Substitutions in a nanobody against a Rieske domain protein

An aspartate, its negative charge set between a leucine and an isoleucine in a loop, marks the binding site on a Rieske domain-containing protein from Myxococcia. The binder is a nanobody, numbered sequentially along its chain. All structures and binding effects here are computational predictions, and none comes from an experiment.

Target: MSTTTRLKIANYLDIPEGTTLPFEHPSLKRPLLLCRVDGEIYCIEDNCSHRVFPLRDGDLEGFQLRCPLHGATFDVRTGEATGFPAYRAIKTFPLHIDEDHDIFVDIETDPEPGRISIGNL

Starting binder: EVQLVESGGGLVQAGGSLRLFCAASGFTFSSYYMAWLRQAPGKRREWVALIKTNGKTNYADSVKDRFTISRDNAKNTVSLQMNSLKPEDTAIYFCARNGNGTFDLWGQGTQVTVSS

That aspartate is the target's D14. At the start, the binder's framework meets the loop from L13 to P16, and its CDR1 lies against L21 and P22 on a strand. CDR2 reaches P16, G18 to T20 and R56 to D59, while CDR3 touches A10, D14 and P22 to E24. Each trial is compared with the reference, the best design so far, beginning with this one.

Q: In trial 1, would Y33→G in CDR1 with K52→H in CDR2 change how the binder holds the target?

A: Yes, it is predicted to bind much more weakly. In the reference, Y33 packs on the target's L21 and P22 and hydrogen-bonds to D57, while K52 hydrogen-bonds to T19, T20 and the R56 backbone. The variant has no reliable pose. Losing either the ring or lysine's reach could be responsible.

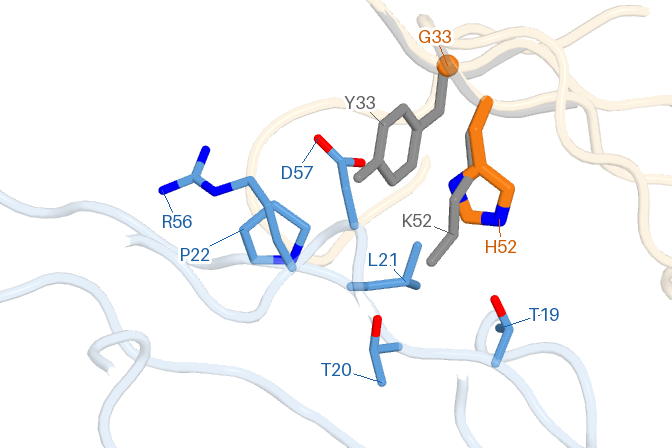
Y33→G and K52→H overlaid on the earlier pose near target T20, L21, P22 and D57, with old side chains gray, new ones orange and target residues blue. In every panel, a dashed line is a polar contact in that particular model; the description keeps to bonds found in a majority of the models.

Q: In trial 2, do N98→H and T102→Y, both in CDR3, reduce affinity?

A: No, predicted affinity increases. N98 only grazes the target's L21, whereas H98 packs against it. T102 touches just A10, whereas Y102 lies along the strand from K8 to N11 and hydrogen-bonds to the A10 backbone. Some hydrogen bonds elsewhere disappear, but the added packing plausibly outweighs them. The substitutions share the credit, and the pair becomes the reference.

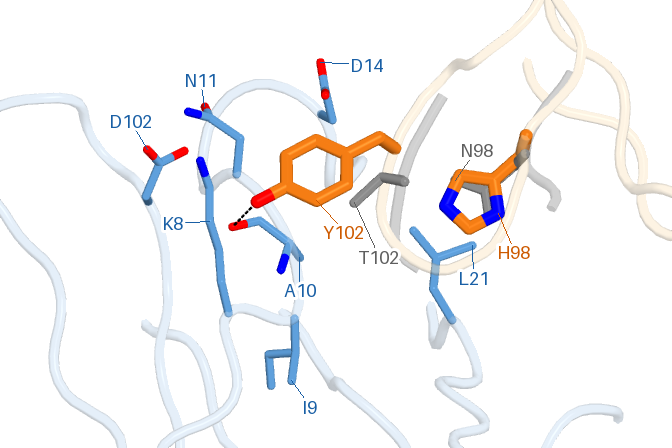
N98→H and T102→Y with target K8 to N11 and L21.

Q: In trial 3, does Y33→K damage the interface?

A: Yes, predicted binding suffers severely. The binder's tyrosine rests on the target's L21 and P22, and with lysine no dependable pose emerges. A flexible, charged chain is probably a poor replacement for a broad ring on this nonpolar patch.

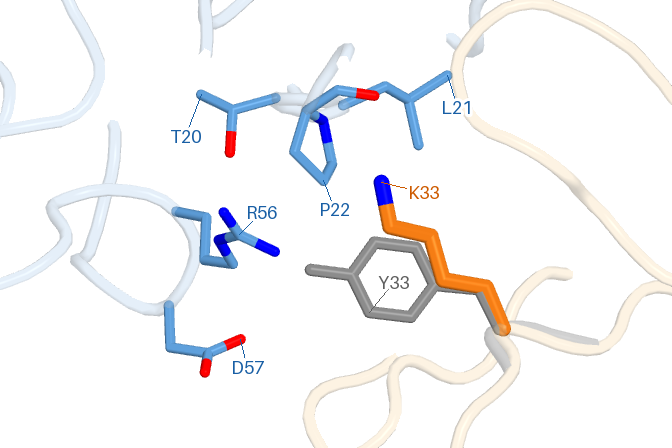
Y33→K overlaid on the earlier pose near target L21, P22 and D57.

Q: In trial 4, is Y102→F a gain-of-affinity substitution?

A: No, computed affinity is about the same. Phenylalanine covers the target's K8 to N11 as tyrosine does, but lacks the hydrogen bond to the A10 backbone. The ring therefore seems to matter more than its hydroxyl. The reference keeps Y102.

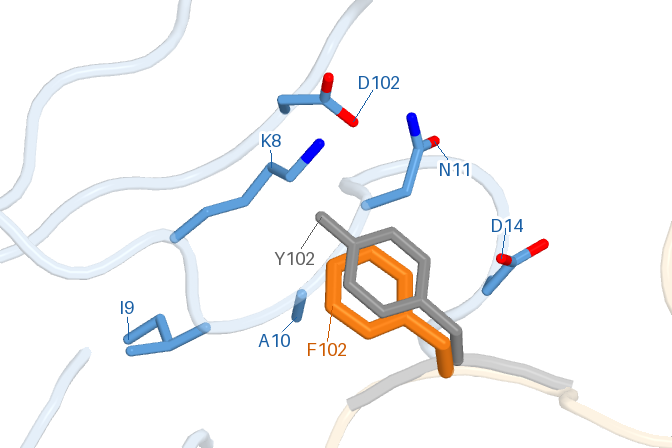
Y102→F beside target K8 to N11.

Q: In trial 5, would Y33→H with N54→P in CDR2 make any difference to binding?

A: Yes, binding is expected to be far weaker. The reference sets Y33 against the target's L21 and P22, and N54 against D57, but the variant cannot be placed with confidence. Histidine is smaller and more polar than tyrosine, and proline may distort CDR2. Their effects cannot be separated.

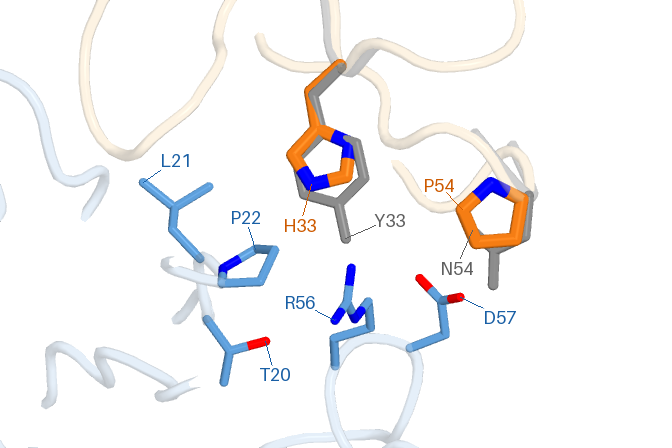
Y33→H and N54→P overlaid on the earlier pose near target L21, P22 and D57.

Q: In trial 6, does F103→L in CDR3 lower affinity?

A: No, predicted affinity rises greatly. Both side chains pack on the target's D14, but L103 also hydrogen-bonds to it through its own backbone. The framework's W47 gains packing on D14 and I15 and a hydrogen bond to the L13 backbone, though the binder's N58 loses its bond to T19. The smaller leucine may let this target loop settle closer. This design becomes the reference.

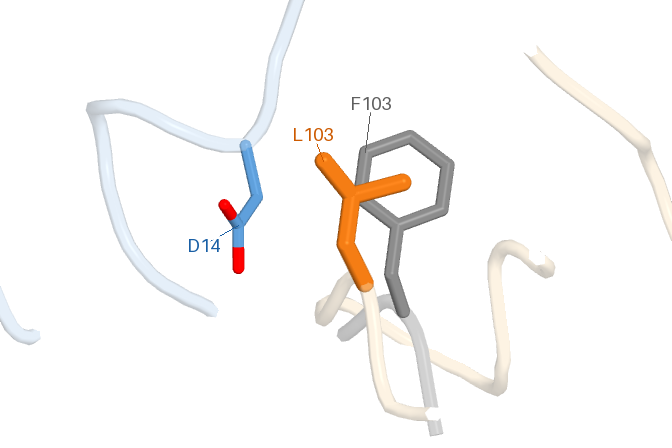
F103→L beside target D14.

Q: In trial 7, do N100→L and Y102→R in CDR3 harm the interface?

A: Yes, modelled binding suffers badly. N100 packs on the target's F23 and hydrogen-bonds to the E24 backbone, whereas leucine, with no polar group, only brushes P22 and E24. R102 skims K8 to A10, where tyrosine packs well. CDR3 appears to loosen at both places, so neither substitution can be singled out.

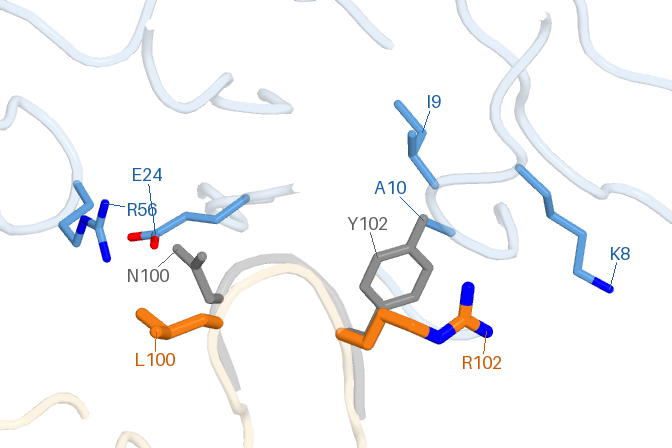
N100→L and Y102→R near target K8 to A10 and E24, with the old binder overlaid on the new pose.

Q: In trial 8, do L50→N in CDR2 and N100→E bring a gain in affinity?

A: No, they sharply reduce predicted affinity, and no trustworthy pose remains. In the reference, L50 packs on the target's P16, and N100 meets F23 and E24. Asparagine puts a polar group by the proline ring, and glutamate could repel E24. Either might explain the loss.

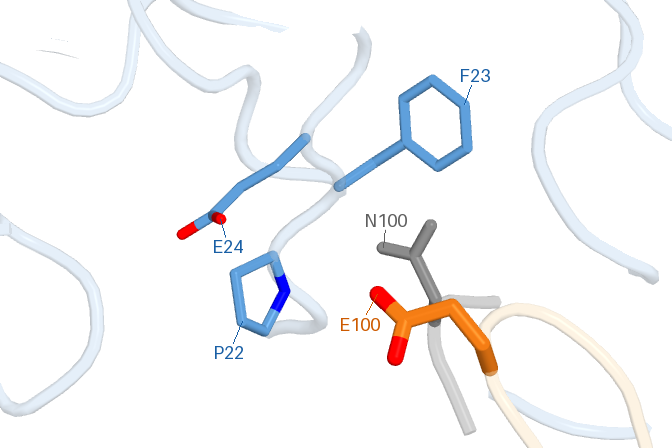
N100→E near target P22, F23 and E24.

Q: In trial 9, would H98→P with L103→H leave the binder binding any differently?

A: Yes, far more weakly by prediction. In the current reference, H98 packs on the target's L21 and hydrogen-bonds to the D14 backbone, while L103 also holds D14. The variant's pose is too uncertain to read. Proline may reshape CDR3, and histidine may crowd D14.

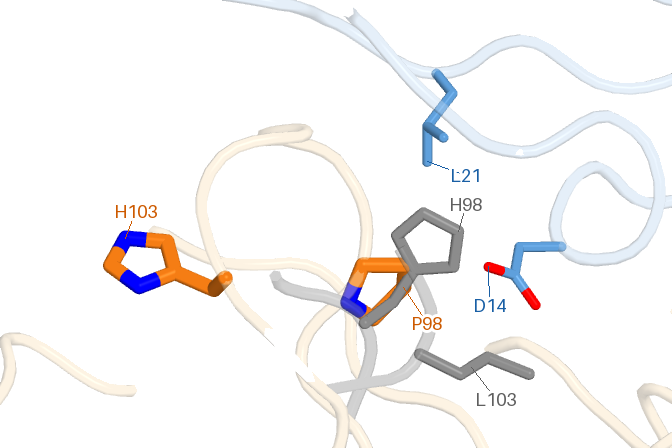
H98→P and L103→H with target D14 and L21.

Q: In trial 10, do K52→T and L103→K reduce affinity?

A: Yes, computed affinity falls steeply, with no convincing pose. Threonine is probably too short for K52's hydrogen bonds to the target's T20 and R56. Lysine at 103 might seem to suit the acidic D14, but any attraction fails to rescue this pair, and its individual effect is unknown.

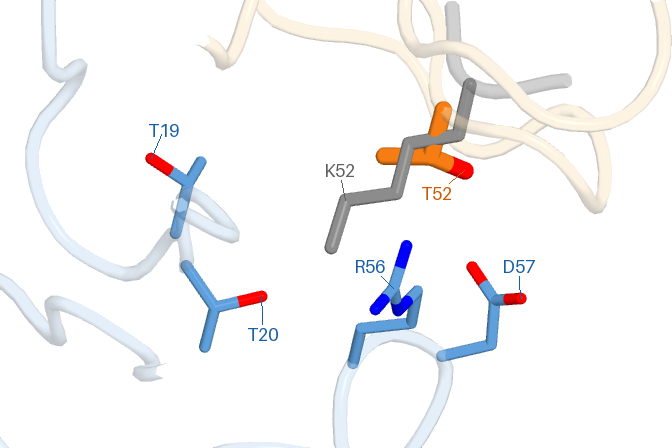
K52→T near target T19, T20, R56 and D57.

Q: In trial 11, is G101→Y in CDR3 damaging to the interface?

A: Yes, the predicted damage is large. G101 forms a backbone-to-backbone hydrogen bond with the target's N11, whereas tyrosine packs on F23 and H25. Despite some new contacts elsewhere, the binder's W47 and H98 lose their hydrogen bonds to the L13 and D14 backbones. A side chain here seems to displace CDR3.

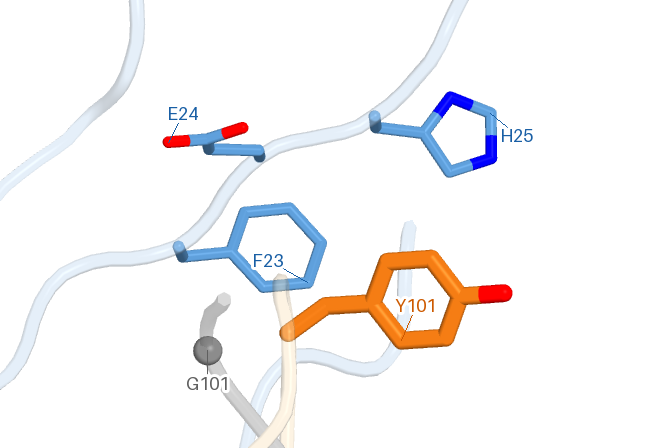
G101→Y near target F23, E24 and H25, with the old binder overlaid on the new pose.

Q: In trial 12, does L50→I raise affinity?

A: No, it greatly lowers predicted affinity. Isoleucine still packs on the target's P16, but the binder's N58 loses its hold on T19 and the E17 backbone, and G101 its bond to N11. The retained contact does not explain so large a drop. Branching nearer the backbone may shift how the binder sits.

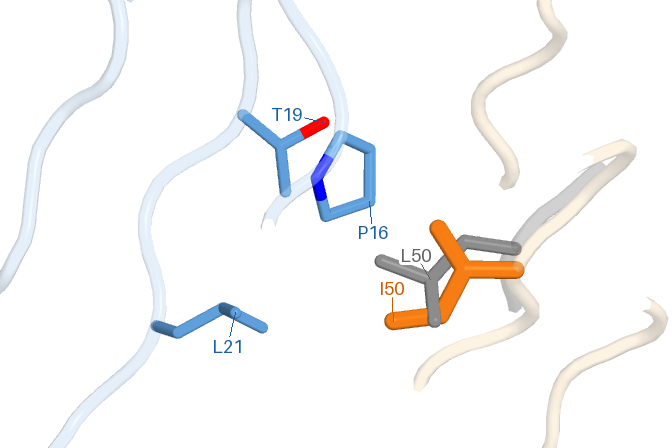
L50→I with target P16, T19 and L21.

Q: In trial 13, would G101→E with Y102→P alter binding?

A: Yes, modelled binding is much weaker. Glutamate gives up glycine's bond to the target's N11 and scarcely reaches F23 and E24. Proline keeps only A10 of the strand that tyrosine covers. The W47 and H98 hydrogen bonds to the target's loop also go, and gains elsewhere do not compensate. Both substitutions plausibly contribute.

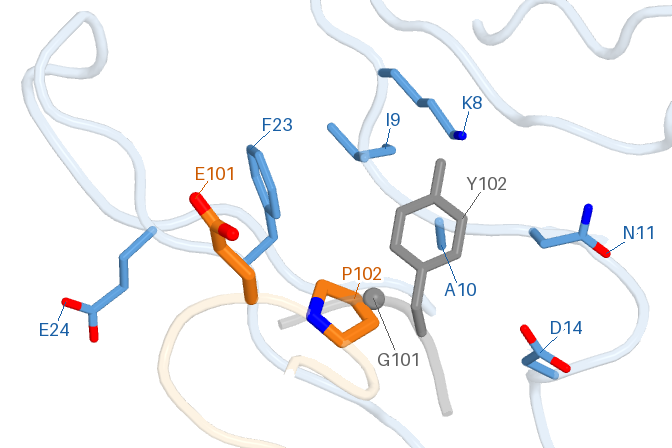
G101→E and Y102→P with target K8 to N11, F23 and E24.

Q: In trial 14, does G101→A cost affinity?

A: Yes, predicted affinity decreases, though less than with tyrosine. Alanine packs on the target's F23, but the backbone bond to N11 is lost, as is Y102's packing there. Even a methyl group seems to disturb this loop, suggesting that it needs glycine's small size or backbone freedom.

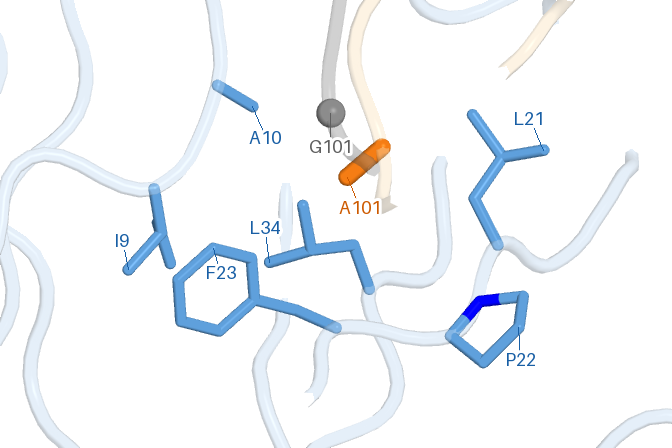
G101→A near target A10, P22 and F23.

Q: In trial 15, does L50→Y hurt the interface?

A: Yes, binding is expected to suffer heavily. Tyrosine keeps the target's P16 and adds T19, but the binder's N58 loses T19 and the E17 backbone, and Y102 loses K8. As with isoleucine, N58 is dislodged, which suggests that leucine's particular shape matters here.

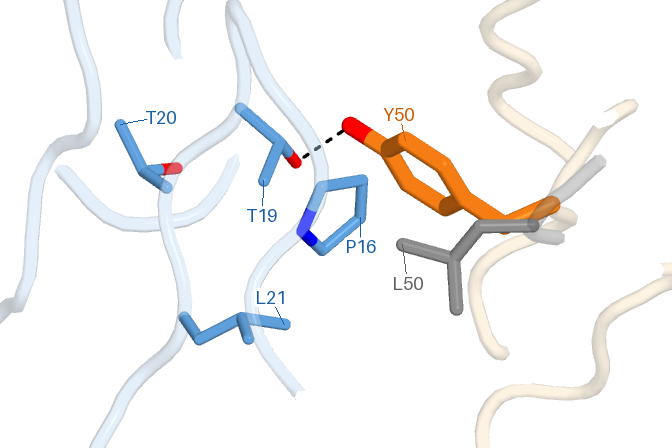
L50→Y with target P16 and T19 to L21.

Q: In trial 16, is Y102→W a gain-of-affinity substitution?

A: No, predicted affinity is essentially unchanged. Tryptophan packs along the target's K8 to N11 without tyrosine's hydrogen bond to A10. Together with the phenylalanine result, this suggests that the strand accepts aromatic rings of different sizes. Y102 stays.

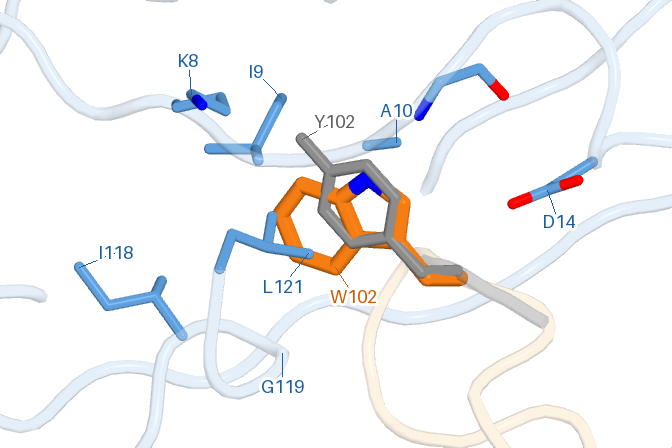
Y102→W beside target K8 to N11.

Q: In trial 17, would H98→F change how tightly the binder binds?

A: Yes, it is predicted to bind far less tightly. Phenylalanine still packs on the target's L21 but cannot make histidine's hydrogen bond to the D14 backbone. The binder's W47 loses L13 and I15, and G101 loses N11, although Y33 gains a bond to D57. Histidine's polar ring probably helps hold these neighboring contacts in place.

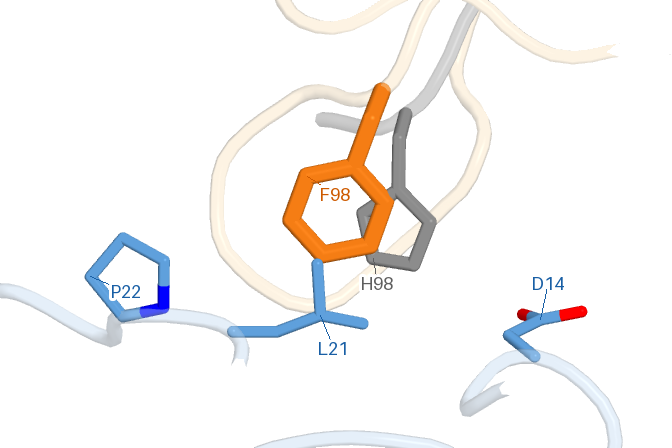
H98→F with target D14, L21 and P22.

The best design overall comes from trial 6 and carries N98→H, T102→Y and F103→L. It is predicted to bind far better than the start, with a confidently modelled interface.

Final binder: EVQLVESGGGLVQAGGSLRLFCAASGFTFSSYYMAWLRQAPGKRREWVALIKTNGKTNYADSVKDRFTISRDNAKNTVSLQMNSLKPEDTAIYFCARHGNGYLDLWGQGTQVTVSS

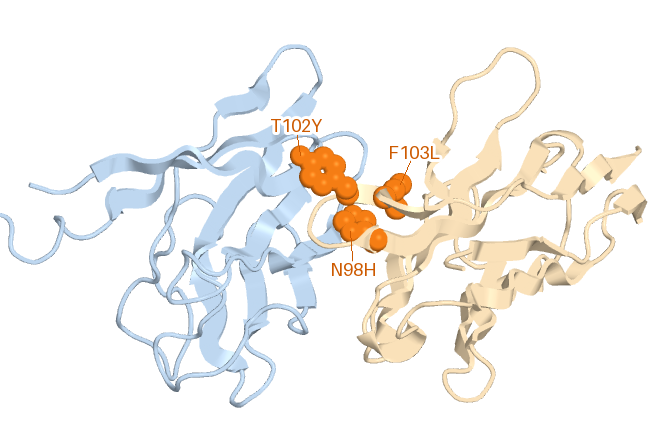
The final complex, with the target pale blue, the binder pale orange and side chains that differ from the start as orange spheres.

On this target, the predictions favor a close fit around the L13 to P16 loop. The binder supplies it with leucine at 103 against D14, W47 along the loop, leucine at 50 on P16, and histidine at 98, which both packs on L21 and bonds to the D14 backbone. They also favor glycine at 101 by the target's N11, an aromatic ring at 102 along K8 to N11, whether tyrosine, phenylalanine or tryptophan, and tyrosine at 33 over L21 and P22. The binder's K52, N54 and N100 provide polar contacts worth keeping, though they change only in paired trials.

The predictions argue against a side chain at 101, lysine at 33, isoleucine or tyrosine at 50, and phenylalanine at 98 or 103. At 50 and 101, a new contact can come at the price of better ones nearby.